# Shaping a minibinder for a putative pre-16S rRNA nuclease

A tyrosine on one of the target's helices offers a binder both an aromatic ring to lean against and a hydroxyl for hydrogen bonding. It belongs to a putative pre-16S rRNA nuclease from Candidatus Uhrbacteria, of which this sequence may be one domain.

Target sequence: MKLLGIDYGEKHIGLALGETEVGMAAPWKTVENRDEIIGTVSEEEVGMIVVGLPLTLKGEEGPQAQEVRGFVEDLKKKITVPIETIDERLTSQLADRFAAAYGHQFDRDAVSAAAILQTFLDRKKV

Starting binder, 93 residues: SIIKKLKEMKKSKNIREMIKKAIEILKKLEEKHPELKDLVKIAEKAYDDGDPKKLVKELNKYAQKAKNPRLTLTLRIIGTMIALKNLEEKEAQ

Predicted structure:
């Protein structure tokens, strides 16, 4: 099954693609608006979306997490595929590895989305 | 299938084995996507030189231009596996 990973931000939205059977995520691109996400879901035949939830270090939902939840609810109105959230407190090291591996070929937002999606794949695959 | 080949590629012991498996996958994809001919040559050179940097860059370029979703995802996964494996081997040295 094909997955779309999302690192939501107010100015830039990072996207990643993944495959559940392979257990791999890859950085894809950065977009500026949610309409581009809808296009990506259709064009790439995505079966599920995973959105990073930016909790505080104490595990609390601050203003950024509330923005993400609002984004998710708005996206659900336009997209029929399942949408899940994942705690992104521990994804920064994996995002750093994606960035290092690609030598800055991707914006930070896209490598962060790959880390979010890879974290989801690692937790669901036993 | 392509999924099975990607799973085997993921299990590669080293970067050279991984690139060899990537070439097998890319040649199979070339049967349906002849535009991949130059990418296959780049992969063969990366194997011969032991240097995957250009291959990773070109995999990204071909994936961005691909008009087939299965091709796009496959090229992205191949490129990511190779990029991460190359980083692992550099860190181990």
């Amino acid at each position: 099954m094909k997955l779309l990973g999302i690192d939501y931000g107010e100015k830039h939205i990072g996207l990643a693609l993944g495959e559940t059977e392979v257990g791999m995520a890859a950085p894809w691109k950065t977009v500026e608006n949610r309409d581009e996400i809808i296009g990506t879901v259709s064009e790439e035949e995505v079966g599920m979306i995973v959105v990073g939830l930016p909790l505080t270090l104490k595990g609390e939902e601050g203003p950024q997490a509330q923005e993400v939840r609002g984004f998710v609810e708005d996206l659900k109105k336009k997209i029929t595929v399942p949408i899940e959230t994942i705690d992104e407190r521990l994804t920064s090291q994996l995002a750093d590895r994606f960035a290092a591996a690609y030598g800055h070929q991707f914006d930070r937002d896209a490598v962060s989305a790959a880390a979010i999606l890879q974290t989801f794949l690692d937790r669901k695959k036993v | 299938s392509i999924i099975k080949k990607l799973k085997e590629m993921k299990k590669s012991k080293n970067i050279r084995e991984m690139i060899k498996k990537a070439i097998e996958i890319l040649k199979k994809l070339e049967e349906k996507h002849p535009e991949l001919k130059d990418l296959v040559k780049i992969a063969e050179k990366a194997y011969d030189d032991g240097d995957p940097k250009k291959l990773v860059k070109e995999l990204n370029k071909y994936a961005q231009k691909a008009k087939n979703p299965r091709l796009t995802l496959t090229l992205r996964i191949i490129g990511t596996m190779i990029a991460l494996k190359n980083l692992e081997e550099k860190e181990a040295q």

All structures and binding outcomes here are computational estimates, and none has been measured.

The tyrosine is the target's Y102, with F98, A101 and F106 nearby and strands and a loop spanning L17 to W28 alongside. The binder lays helix 5 across this surface, with helix 1 at the loop and helix 4 near Y102 and F106. Each variant is made from the running best and compared with it.

## Helix 5 and its neighbors

L87R changes a helix 5 leucine that rests against target R97, A100 and A101. The mutation is predicted to be deleterious. The arginine keeps both alanines but loses target R97, and the salt bridge from binder E91 to R97 disappears. A positive charge beside the target's own arginine probably disturbs that pairing.

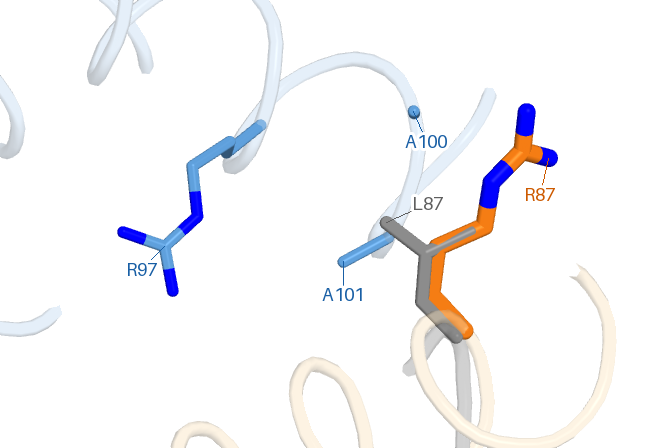
L87R near target R97, A100 and A101, with the old side chain gray, the new one orange and target residues blue. Dashes in these pictures mark polar contacts in a single prediction; the description keeps to bonds found in a majority of the models.

K57Y/T80S alters a helix 4 lysine that grazes target Q105 and a helix 5 threonine that touches target M24, A26, F98 and Y102, hydrogen bonding to the last. This pair is predicted to be beneficial and becomes the running best. Y57 lies against Q105. S80 gives up M24, F98 and the side-chain bond to Y102, but keeps its backbone bond to Y102 and gains one to the backbone of target A25. A smaller polar residue may fit better here, though neither mutation can be credited separately.

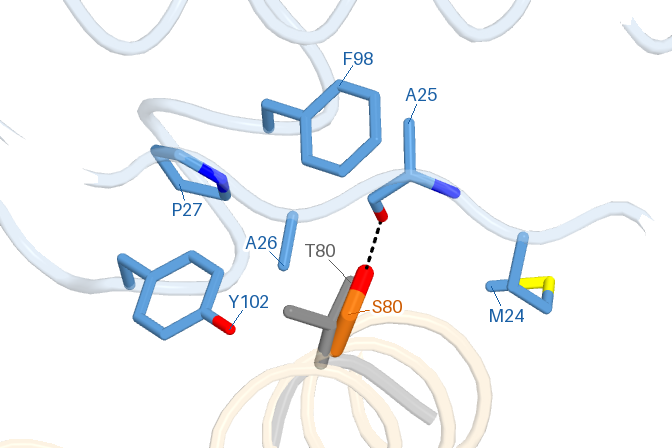
T80S among target M24, A25, A26, P27, F98 and Y102.

R76F/S80F replaces that serine and a helix 5 arginine that leans on target W28. The result is predicted to be deleterious. F76 touches target W28 and F106, and F80 spreads over target A25, A26, P27, F98 and Y102, but the hydrogen bond to A25 is gone. Binder L73, I77 and A83 also lose contacts, suggesting that the added bulk shifts the helix.

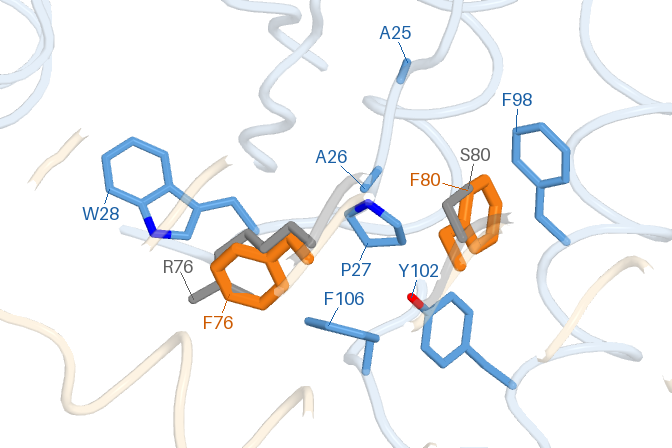
R76F/S80F with target A25, A26, P27, W28, F98, Y102 and F106.

## Helices 1 and 4 on the flanks

In helix 1, L6R replaces a leucine that sits against target V22. It is predicted to be strongly deleterious. R6 still touches V22 and forms a salt bridge with target E19, but binder I3 loses both of those residues. The new charge pair apparently cannot make up for disrupted nonpolar packing.

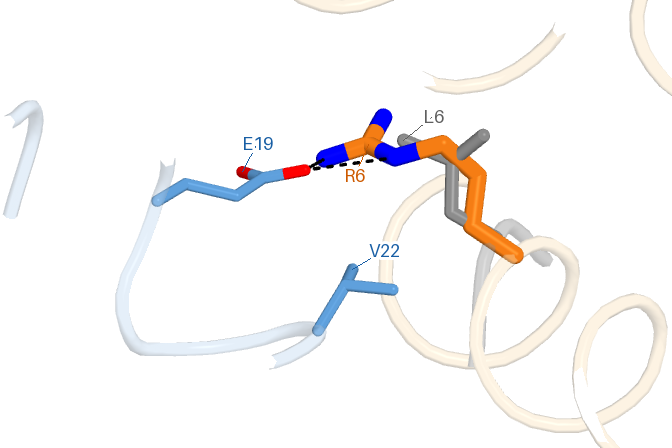
L6R beside target E19 and V22.

N60V changes a helix 4 asparagine in contact with target F106. Predicted to be beneficial, it joins K57Y/T80S in the running best. The valine touches target Y102 and Q105 as well as F106. A compact hydrocarbon likely suits the two aromatic rings better than a polar amide, which is costly to shield from water.

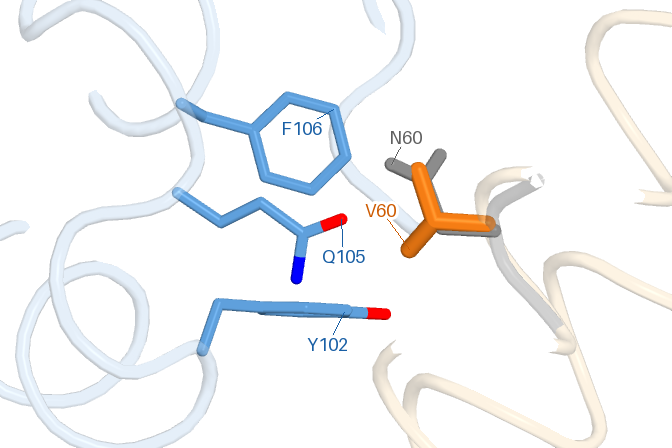
N60V with target Y102, Q105 and F106.

## Around Y102 and away from the site

Y57E/A83T replaces the tyrosine at target Q105 and a helix 5 alanine that meets target A101 and Y102. Together they are predicted to be deleterious. E57 has no lasting target contact, while T83 keeps the alanine's partners. Binder V56 and V60 lose Y102, and S80 trades its backbone bond to that ring's residue for a side-chain bond. The larger threonine may nudge Y102, but the two effects cannot be separated here.

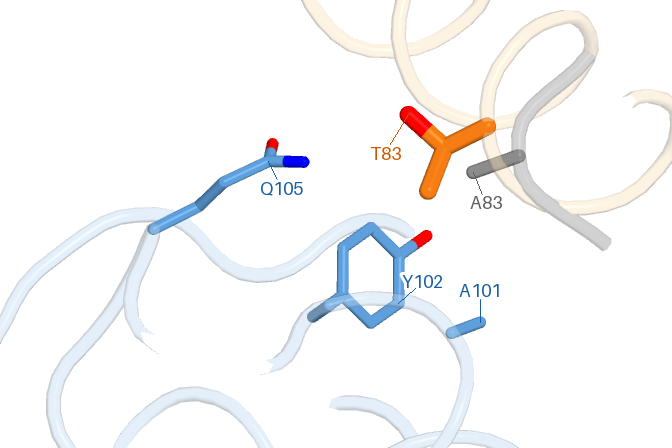
A83T near target A101, Y102 and Q105.

A83I/L84M changes the same alanine and the adjacent leucine, which touches target F98. This variant is predicted to be deleterious. I83 retains target A101 and Y102, and M84 reaches target L94 as well as F98. However, binder V56 and the S80 backbone lose their interactions with Y102, and binder L73 loses target G18. Crowding at position 83 is again plausible, although the methionine may contribute.

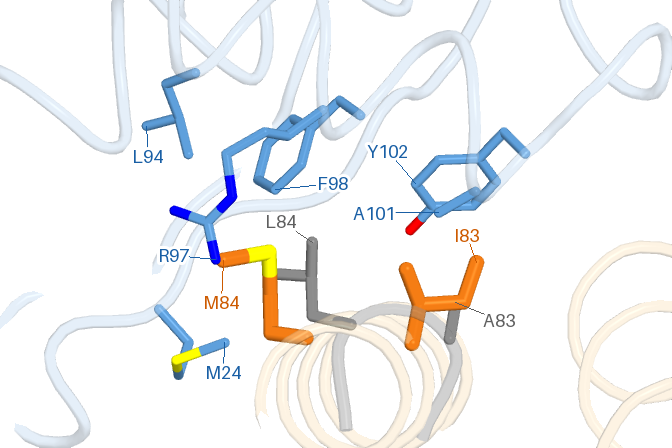
A83I/L84M with target M24, L94, R97, F98, A101 and Y102.

K4D reverses the charge of a helix 1 residue with no persistent target contact. The change is predicted to be neutral and is not kept. The aspartate also stays clear of the target, which probably explains the indifference.

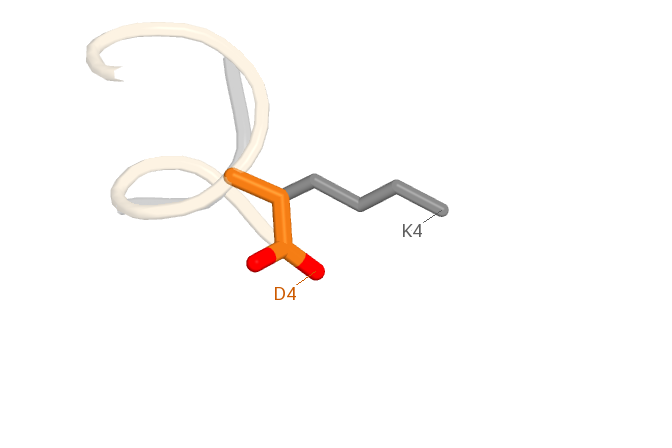
K4D, with no target residue close enough to draw.

G79L adds a side chain to a helix 5 glycine that only brushes target Y102. It is predicted to be strongly deleterious. The leucine touches target Y102 and F106, and binder S80 gains a hydrogen bond to Y102, but binder V56 and V60 lose that ring. The glycine probably leaves room for helix 4 to meet the tyrosine, and leucine takes that room away.

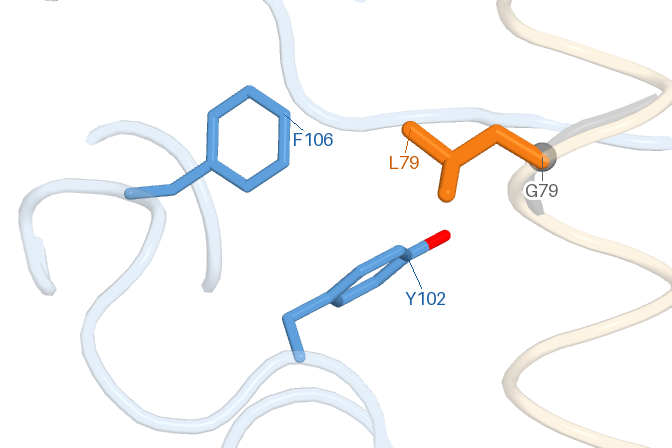
G79L against target Y102 and F106.

E24K alters a glutamate in binder helix 2 that makes no regular contact with the target. This reversal is predicted to be neutral, so the running best stands. The lysine finds no partner either. Binder K10 is no longer close to the like-charged target K125, with no evident benefit.

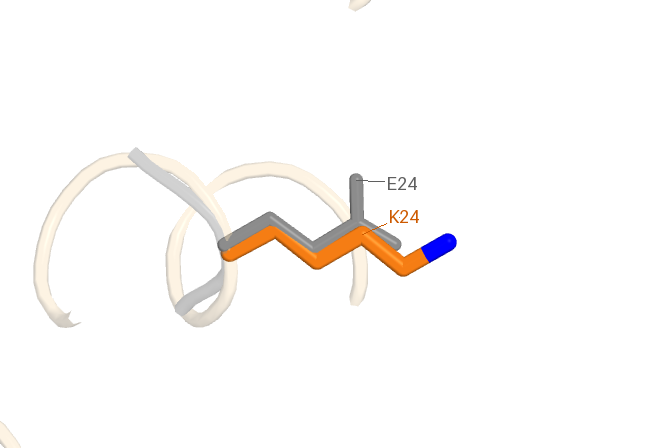
E24K, with no target residue near enough to show.

## The M24 surface and the aromatic patch

M81L swaps a helix 5 methionine that lies against target M24. The swap is predicted to be neutral and is not carried forward. Leucine keeps the contact, and binder S80 gains M24 and a hydrogen bond to target Y102, while binder K10 loses M24. Either nonpolar side chain seems able to cover this spot.

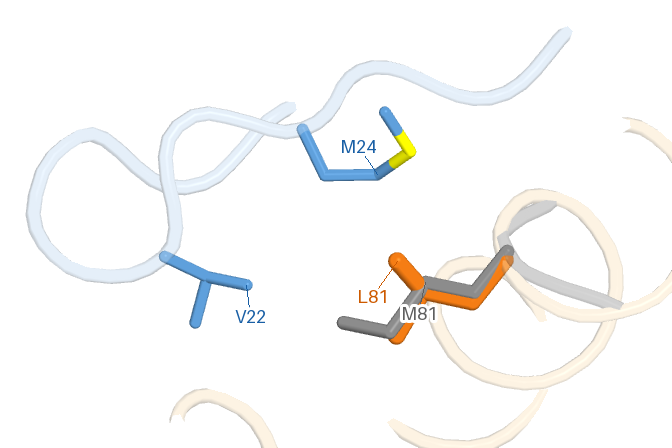
M81L beside target V22 and M24.

V60W/S80I replaces the valine touching target Y102, Q105 and F106 and the serine bonded to the target's A25 backbone. The combination is predicted to be strongly deleterious. W60 contacts target P27 and F106 but leaves Y102 and Q105. I80 touches target F98 and Y102 but has no hydroxyl for A25. Binder I3, V56 and R76 lose contacts too, so one or both replacements are probably too large.

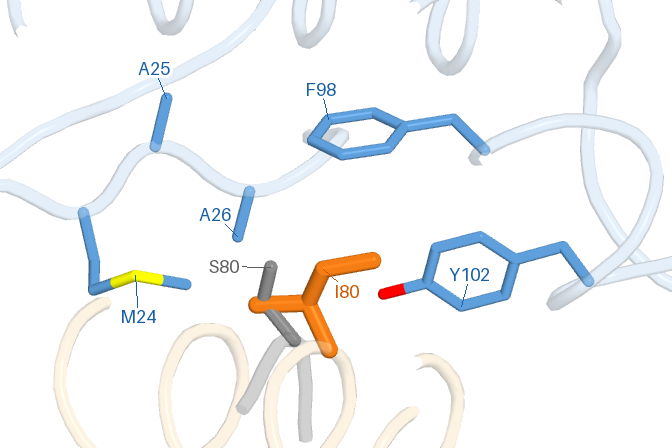
S80I among target M24, A25, A26, F98 and Y102.

## The edges of the interface

K10S/E91R changes residues at opposite ends of the site. In helix 1, K10 hydrogen bonds to the backbone of target V22 and G23 and touches target M24, while E91 in helix 5 forms the salt bridge with target R97. This pair is predicted to be strongly deleterious. S10 no longer reaches the target, and R91 only skims R97 and A100. Losing the backbone bonds and replacing an attraction with like charges could each hurt, and their shares are unknown.

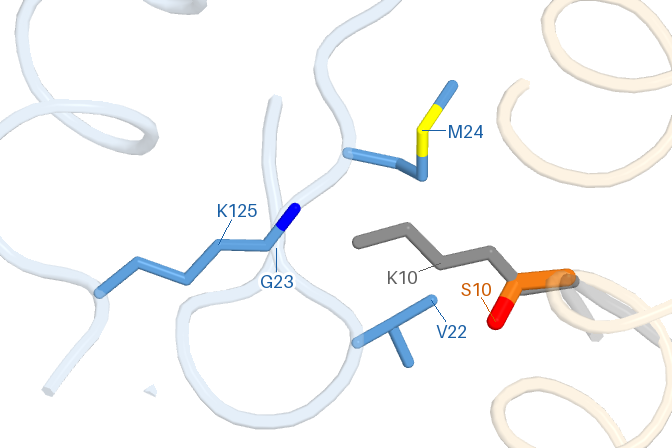
K10S near target V22, G23, M24 and K125.

Y57E/T72V replaces the tyrosine on target Q105 and a helix 5 threonine that has no stable target contact in the running best. The variant is predicted to be neutral and is set aside. E57 grazes Q105, and V72 lightly touches target L17 and E44. Unless the valine offsets a loss, Y57 is dispensable, which points toward A83T as the problem in Y57E/A83T.

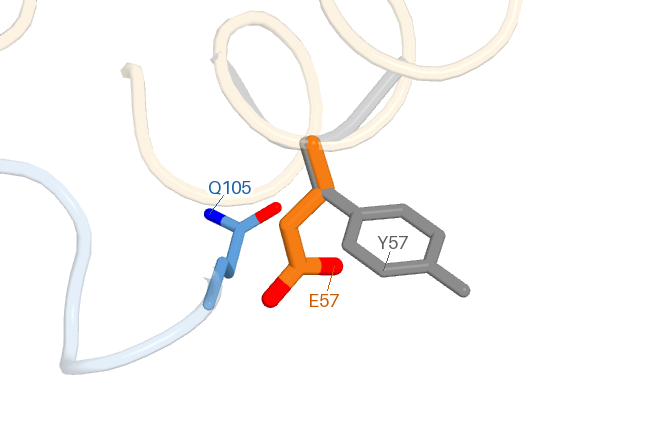
Y57E beside target Q105.

E88N changes a helix 5 glutamate in marginal contact with target R97. Its effect is predicted to be neutral, and the glutamate stays. The asparagine hydrogen bonds to R97, but a bond at an edge likely open to water may add little.

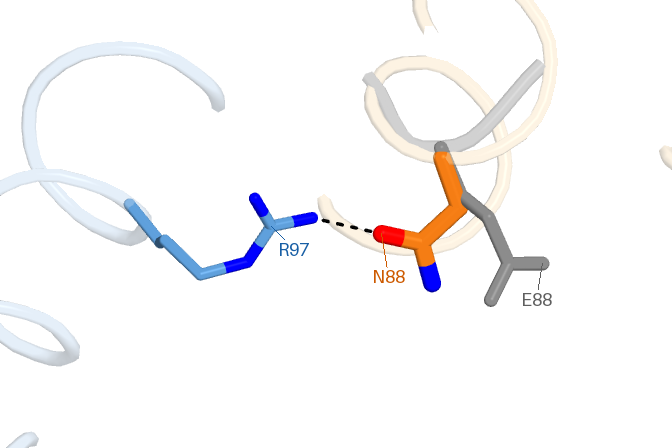
E88N beside target R97.

L6I/A83M alters the leucine at target V22 and the alanine at target A101 and Y102. The pair is predicted to be strongly deleterious. Both new residues keep those partners, yet binder I3 loses target E19, and binder V56 and V60 lose Y102. Every larger residue tried at position 83 has come with V56 parting from Y102, which suggests crowding, though I6 may also be responsible.

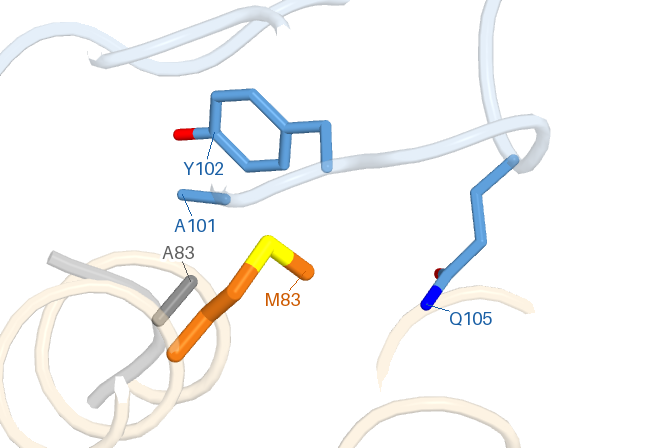
A83M with target A101, Y102 and Q105.

E88K puts a positive charge in place of the glutamate that brushes target R97. It is predicted to be neutral and is not adopted. The lysine's contact with R97 is just as faint, probably too faint for its charge to matter.

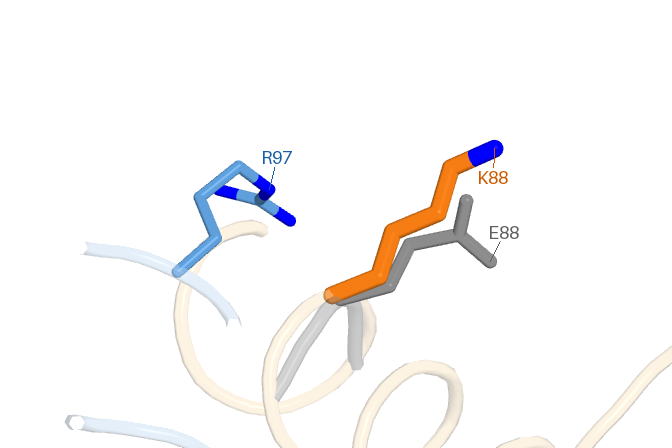
E88K near target R97.

M81L/E88W changes the methionine on target M24 and that same glutamate near target R97. The two together are predicted to be neutral, leaving the running best unchanged. L81 reproduces the contact shifts of M81L alone, and W88 only grazes R97. Position 88 appears tolerant of size as well as charge.

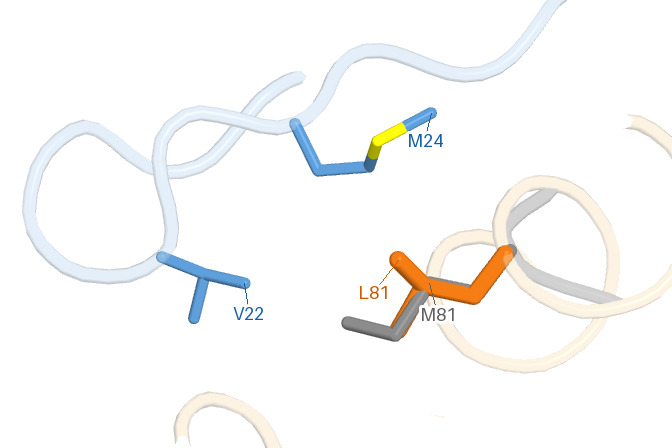
M81L with target V22 and M24.

## What this target asks of a binder

The best design carries K57Y/N60V/T80S. Its interface is modelled with confidence, and its predicted binding is far better than that of the starting design.

Final binder: SIIKKLKEMKKSKNIREMIKKAIEILKKLEEKHPELKDLVKIAEKAYDDGDPKKLVYELVKYAQKAKNPRLTLTLRIIGSMIALKNLEEKEAQ

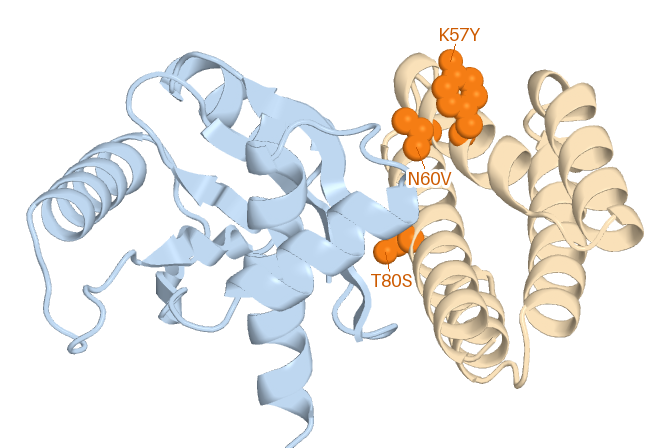
The final complex, with the target pale blue, the binder pale orange and side chains that differ from the start as orange spheres.

The predictions favor a close fit around target Y102. They prefer compact nonpolar residues at binder positions 56 and 60, with N60V the only mutation predicted to help on its own, and glycine at 79. Alanine at 83 and a serine at 80 that can bond to the target's A25 backbone also look best, although their alternatives were compared only in paired mutations.

At the edges, the predictions favor keeping L6 against target V22, K10 on the target loop's backbone, and L87 and E91 at target R97. Position 81 accepts methionine or leucine, while positions 4, 24 and 88, and probably 57, leave more freedom.

The changes to avoid are arginine at binder position 6 or 87 and bulk that pushes helix 4 off target Y102. In these models, a new contact is of little use when it displaces the ones around it.